Side-chain swaps in an antibody Fv against a DUF2577 domain-containing protein

The target, a DUF2577 domain-containing protein: MAGEQLIKMLTERGGSDSEYSDVIYGRVISISPLKVQISNSMIIDDNFIVLGKHIGSFSMSGSLTTTEEKKGKDGEKPKTEKTTKPATFTFDNSLKVGDRVTMIRADGGQQFYLFEREGG

The starting Fv, with heavy (H:) and light (L:) chains each numbered sequentially: VH: EVQLVQSGAEVKKPGESLKISCKGSGYTTDNPFTGWVRQMPGKGLEWMGMIHIGLGLIRYSPSFQGQVTISADKSITTAYLQWSSLKASDTAMYYCARYQVTEDASWFDPWGQGTLVTVSS VL: DIVMTQTPLSSPVTLGQPASISCRSSQSLLSGLGNNSLSWLQQRPGQPPRLLIYKGSTRASGVPDRFSGSGAGTDFTLKISRVEAEDVGVYYCMQTFKSPYTFGGGTKVEIK

Computed backbone of the complex, before any changes:
Amino acid sequence: MAGEQLIKMLTERGGSDSEYSDVIYGRVISISPLKVQISNSMIIDDNFIVLGKHIGSFSMSGSLTTTEEKKGKDGEKPKTEKTTKPATFTFDNSLKVGDRVTMIRADGGQQFYLFEREGG
Amino acid sequence: EVQLVQSGAEVKKPGESLKISCKGSGYTTDNPFTGWVRQMPGKGLEWMGMIHIGLGLIRYSPSFQGQVTISADKSITTAYLQWSSLKASDTAMYYCARYQVTEDASWFDPWGQGTLVTVSS
Amino acid sequence: DIVMTQTPLSSPVTLGQPASISCRSSQSLLSGLGNNSLSWLQQRPGQPPRLLIYKGSTRASGVPDRFSGSGAGTDFTLKISRVEAEDVGVYYCMQTFKSPYTFGGGTKVEIK
């Protein structure tokens, strides 16, 4: 019951202002300039869209931990060894025309935060 | 057919407030952004901002942000332009225009007839 | 901001002769889908602006075919093939590619 109401609130989308955040689905119809169609009659552009940190090309620093089984010394059992090394991971999650996207319309309703790309 | 009808001419004194209107008729649900444009006497055109009447999304030109207030009443398909305290330099013709947008372009059509605002002591 | 530069500032033209107005933008107005968010507006004396051309070259409904737009990217031209008395007024180019939307300075067309 409560979880269903929360999900409904998060996924519900109207064509009017809301007192809470809405989850809005759209389709990218232009990249340059960015335009997203959110209904048959409603197109928003980059004036009202903020791209999430993980949309586009980005890199993340982290560590890579690998687990290898290492031979033991004479008379010892083999050991599992973890090796952790710094790593930089580069991602290309750039928008394409035709992509379906998920956005959140923040309080006050002036910006759409585009945070997920489902591909097209 | 969409038409935009603006409120009548205004004669005001500095320091007075003012709210002018732009009412759409033949209005469709397709991208009902209404823009405001200023034309100072003997000068060219300046885009002031626009509002999506249904969603209340507002974009101001940086030159006009904080100088005017753009608002709408979706129940009567009307956009507004407001001043809390008029200055003599606000004397101008003010036009509204409907924003059109497609996947590959945008433009303004139609245009309202204009509202002359005269601010003098 | 995208700066729109219009030339000439004034275009006195003999009735029945052609007129040509140039507009240059400081950035390309070409979308990734191949059209330009560049409009031409006509403002007759004492009247509101009227859309003549949009998408750089598409004539608006009811606009006579003596008006034509050409160009792409940063360079655009409005041509009037045979100027008539009712064509007197000020012509503006306008970009709607990127906010804030901006106009050229205007070109006054008048009959010699």

All structures and outcomes here come from computation, and none from measurement.

Round 1. What does L:S37Y do to affinity for the target?

Prediction: Raises it. L:Ser37 has no stable partner, whereas the longer tyrosine lies against target Pro33 and Lys35 and hydrogen-bonds to the lysine. An aromatic ring suits proline and the hydrocarbon part of lysine, which probably explains the gain. Elsewhere, H:Met50 meets target Asn47 and L:Leu33 meets target Ser30. This variant becomes the parent, the best design so far, on which new swaps are made.

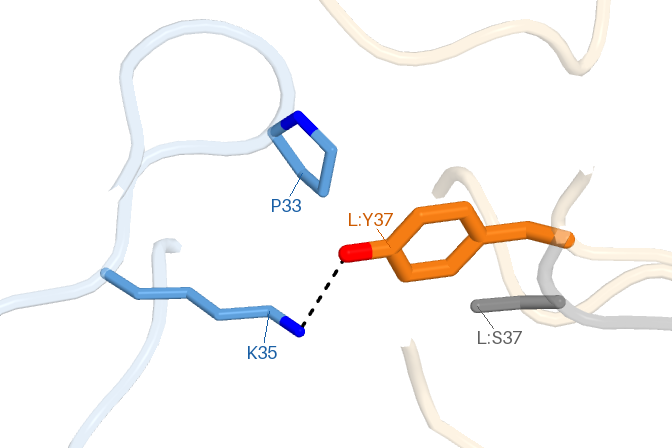
L:S37Y beside target Pro33 and Lys35, with the old side chain gray, the new one orange and target residues blue. These views use one predicted model apiece and draw its polar contacts as dashes; some don't hold up in repeat predictions, and the text doesn't count them.

Round 2. Is the variant with H:T102I and L:Y101E a stronger binder than the parent, or a weaker one?

Prediction: A much weaker one. H:Ile102 keeps threonine's backbone hydrogen bond to target Lys35. L:Glu101, however, loses tyrosine's hydrogen bond to target Asn47 and finds no replacement, and H:Met50 also leaves Asn47. That casts suspicion on the light-chain swap, though neither is tested alone. Both are dropped.

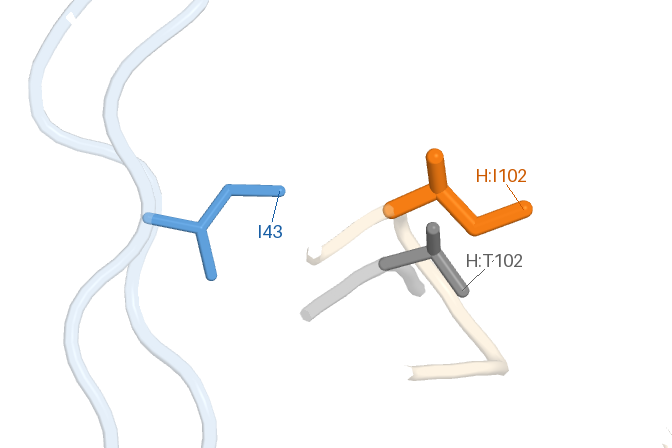
H:T102I with target Ile43.

Round 3. True or false: the H:L57F variant would outperform the parent in binding the target.

Prediction: False, the two would roughly tie. Leucine already rests against target Phe48, Gln110 and Phe112. Phenylalanine also reaches Arg105 and Gln111, and the first heavy-chain loop gains contacts, but H:Gly56 loses its backbone hydrogen bond to target Gln110. The wider contact brings no clear benefit, and leucine stays.

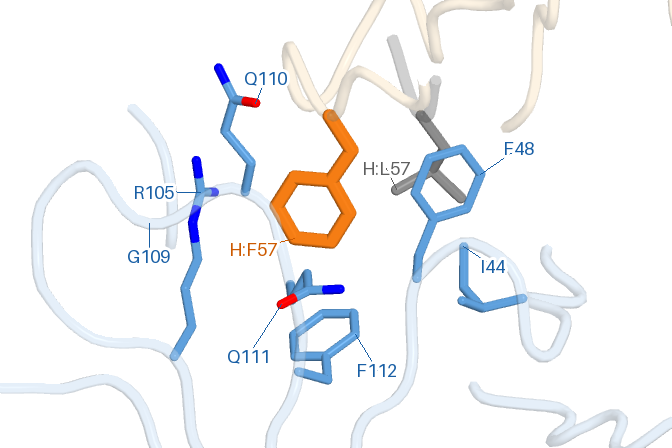
H:L57F among target residues including Phe48, Arg105, Gln110, Gln111 and Phe112.

Round 4. A quick check on H:P32N together with L:G32D: gain, loss, or wash?

Prediction: Gain. Neither proline nor asparagine at H:32 holds a contact with the target. L:Asp32 retains glycine's backbone-to-backbone hydrogen bond with target Ser32, adds hydrogen bonds to Ser30 and the backbone of Ile31 and Ser32, and sits against Ile31. A carboxylate is a good acceptor for hydroxyl and backbone NH groups, so aspartate is a plausible cause, but the two effects cannot be separated. H:Asn31, next to the other swap, also picks up target Ser41 and Met42. Both swaps enter the parent.

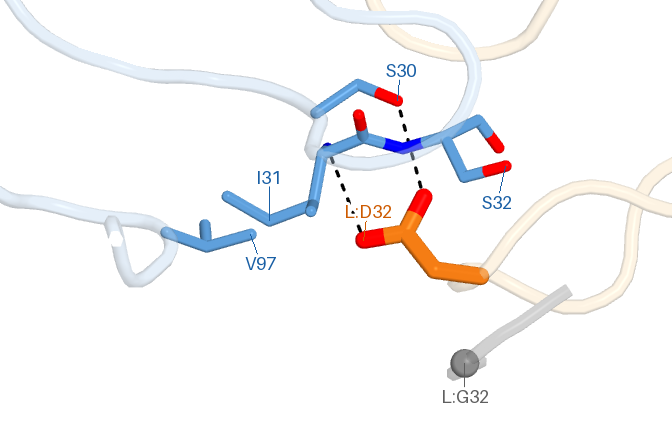
L:G32D with target Ser30, Ile31, Ser32 and Val97.

Round 5. What does H:G54N do to affinity?

Prediction: Leaves it about the same. Glycine makes no lasting contact, and asparagine only grazes target Met42, apparently too little to matter even with new contacts from H:Thr29 and H:Asp30. The parent stands.

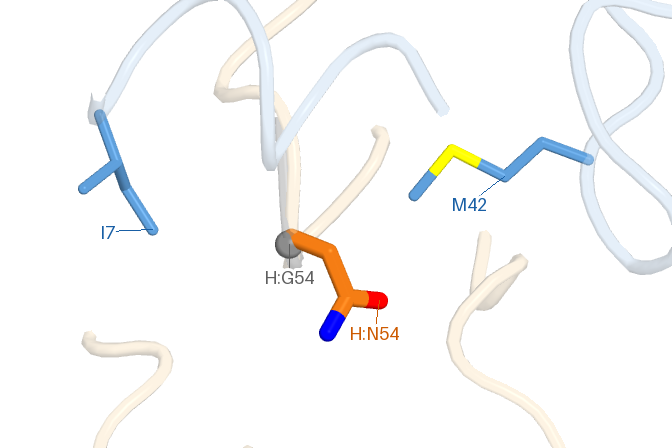
H:G54N with target Ile7 and Met42.

Round 6. Which better describes the H:I58V variant: a stronger binder than the parent, or a weaker one?

Prediction: Neither; it binds about equally. Isoleucine hydrogen-bonds to target Gln110 through the backbone, while the smaller valine simply leans on that residue. H:Gly56 loses its bond to Gln110 too. Added packing elsewhere, on target Met42, Asp45 and Arg105, may compensate. The swap is set aside.

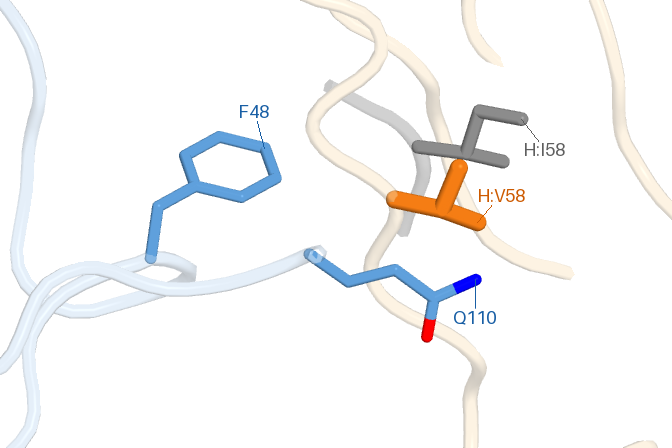
H:I58V with target Phe48 and Gln110.

Round 7. True or false: the H:R59L variant would bind better than the parent.

Prediction: False, they would be about level. Both side chains lie against target Asn47 and Phe48. Arginine's hydrogen bond to Asn47 disappears, as does the one between H:Tyr99 and target Asp45. This suggests that packing matters more than charge at H:59. The parent keeps arginine.

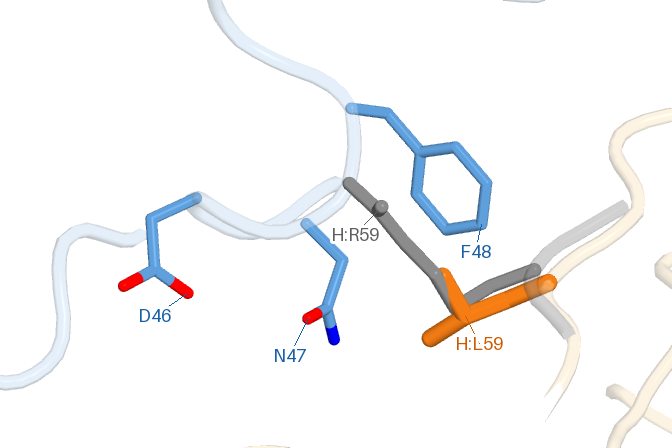
H:R59L with target Asp46, Asn47 and Phe48.

Round 8. Is H:L57V a gain, a loss, or a wash?

Prediction: A wash. Though shorter, valine still touches target Phe48, Gln110 and Phe112, so this partly aromatic patch seems to accept hydrophobic side chains of several sizes. H:Gly56 and H:Ile58 lose backbone hydrogen bonds to Gln110 without evident net cost. Leucine remains.

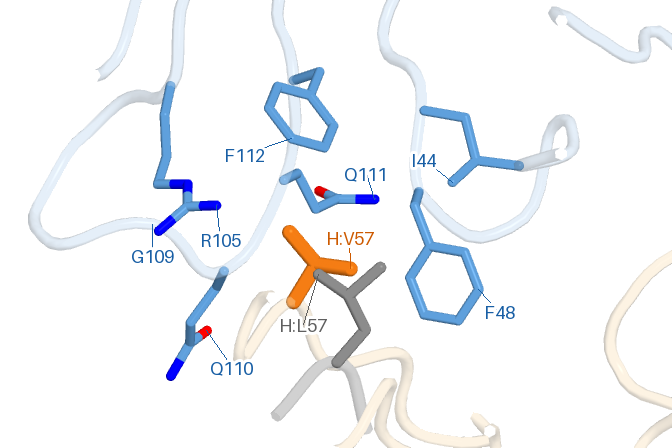
H:L57V among target residues including Phe48, Gln110 and Phe112.

Round 9. How does H:G56H affect affinity?

Prediction: Leaves it essentially unchanged. Histidine makes the same backbone hydrogen bond to target Gln110 as glycine, and its ring finds no partner on the target. The swap is not kept.

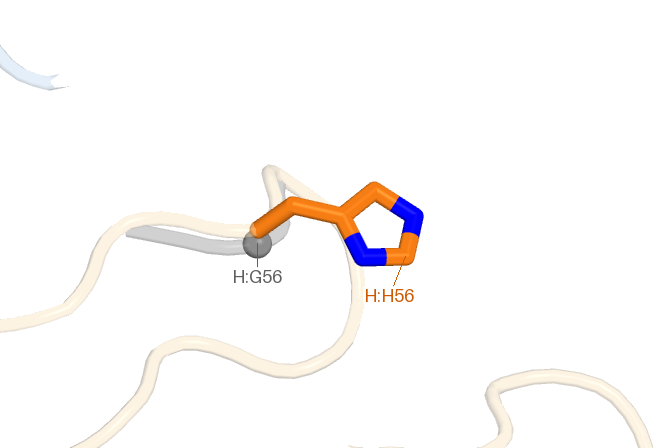
H:G56H, with no target residue near enough to draw.

Round 10. Does H:T102S make a stronger binder than the parent, or a weaker one?

Prediction: Neither; the two are comparable. The hydrogen bond to target Lys35 comes from the backbone and survives removal of threonine's methyl group. H:Glu103 slips away from target Ile29, with little apparent effect. Threonine stays.

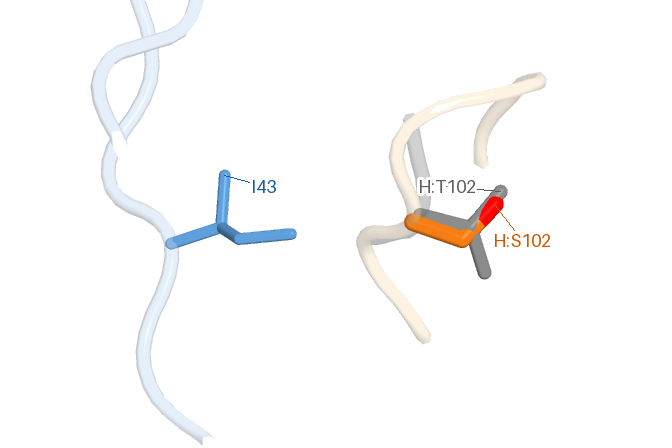
H:T102S with target Ile43.

Round 11. True or false: the H:G56L variant would beat the parent at binding.

Prediction: False, it would be a near tie. Leucine preserves glycine's backbone bond to target Gln110 and adds no contact of its own. As with histidine, the side chain appears to be out of the target's reach. The parent is unchanged.

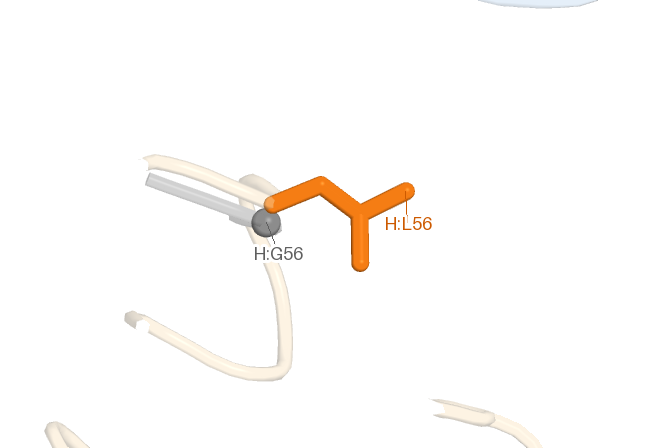
H:G56L, with no target residue close enough to show.

Round 12. A quick check on L:Y37L: gain, loss, or wash?

Prediction: Loss. Leucine still meets target Pro33 but gives up both the packing and the hydrogen bond that tyrosine makes with Lys35. Serine also fails to engage Lys35 and also trails tyrosine, which suggests that reaching the lysine is much of this position's value. Tyrosine is retained.

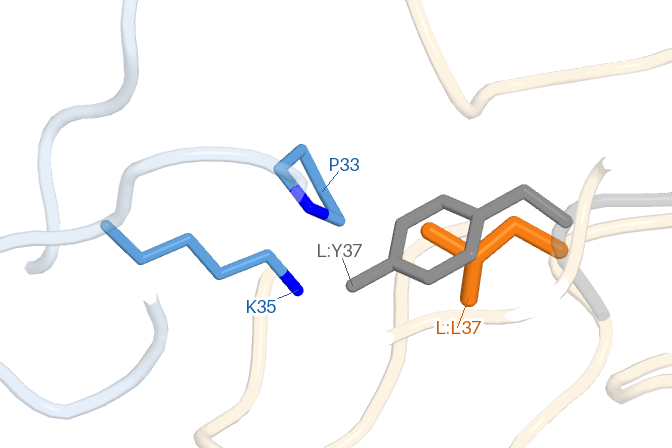
L:Y37L with target Pro33 and Lys35.

Round 13. What does H:T34I do to affinity?

Prediction: Leaves it much as it is. Neither residue engages the target consistently. Elsewhere, H:Leu55 gains target Leu10 while H:Asn31 lets go of target Ser41 and Met42, shifts that may cancel. The parent carries on.

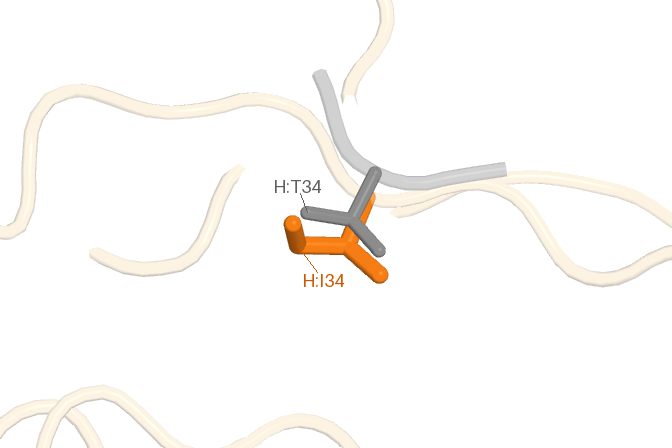
H:T34I, with no target residue within drawing range.

Round 14. Which better describes the H:F33I variant: a stronger binder than the parent, or a weaker one?

Prediction: A stronger binder. Both residues press against target Phe48, so their own contacts do not explain the difference. The smaller isoleucine may let its neighbors settle closer: H:His52 now meets target Met42 and Phe48, and H:Leu57 reaches target Gln111, although some contacts with target Ser41 and Gln110 are lost. This variant becomes the parent.

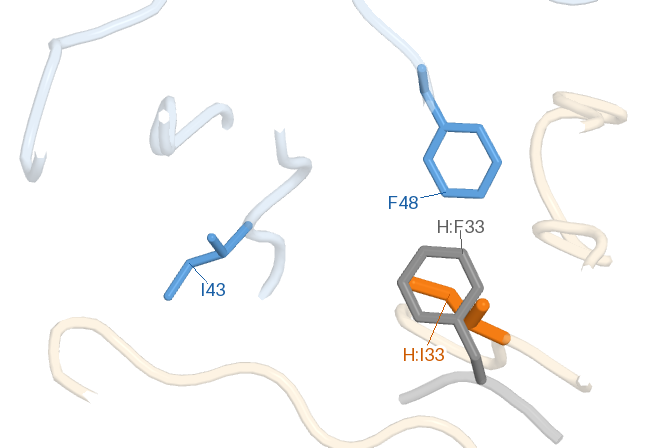
H:F33I with target Ile43 and Phe48.

Round 15. True or false: the H:T102M variant would outperform the parent.

Prediction: False, the two would be about even. Methionine keeps threonine's backbone hydrogen bond to target Lys35 and adds nothing, so it is not adopted. Tolerance of both serine and methionine here points further toward L:Y101E as the trouble in round 2, without proving it.

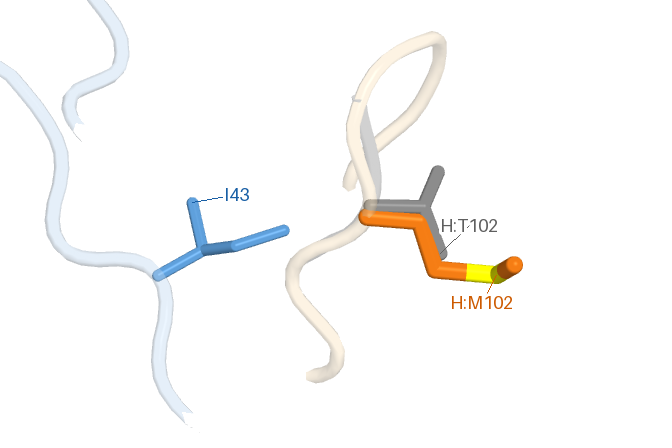
H:T102M with target Ile43.

The best design overall carries L:S37Y, H:P32N, L:G32D and H:F33I. It is predicted to bind far better than the start, with moderate confidence in the modelled interface.

Its sequence: VH: EVQLVQSGAEVKKPGESLKISCKGSGYTTDNNITGWVRQMPGKGLEWMGMIHIGLGLIRYSPSFQGQVTISADKSITTAYLQWSSLKASDTAMYYCARYQVTEDASWFDPWGQGTLVTVSS VL: DIVMTQTPLSSPVTLGQPASISCRSSQSLLSDLGNNYLSWLQQRPGQPPRLLIYKGSTRASGVPDRFSGSGAGTDFTLKISRVEAEDVGVYYCMQTFKSPYTFGGGTKVEIK

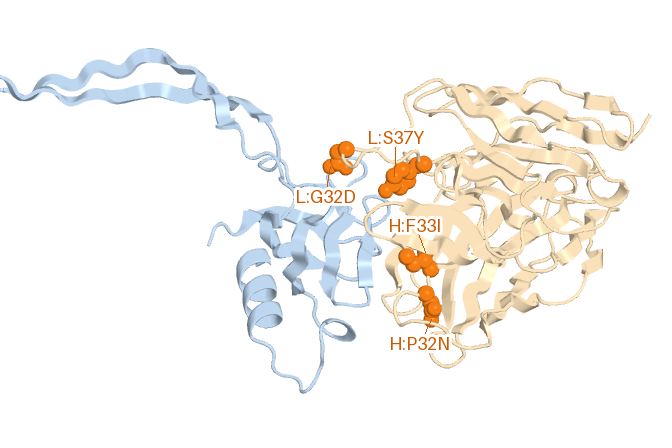
The final complex, with the target pale blue, the binder pale orange and side chains that differ from the start as orange spheres.

For this target, the predictions favor a light chain that engages the stretch from target Ser30 to Lys35. Tyrosine at L:37 spans Pro33 and Lys35 and does better than serine or leucine. Aspartate at L:32 supplies hydrogen bonds to target Ser30 through Ser32, though its benefit is seen only alongside H:Asn32.

Around target Phe48, they favor hydrophobic packing from the heavy chain without needing extra bulk. Isoleucine beats phenylalanine at H:33, while valine, leucine and phenylalanine serve about equally at H:57, as do arginine and leucine at H:59. At H:56 and H:102, which bond through the backbone, the single swaps tried make little difference.

The changes to avoid, by these predictions, are giving up the reach of L:Tyr37 to target Lys35 and, less certainly, putting glutamate in place of L:Tyr101, a hydrogen-bond partner of target Asn47.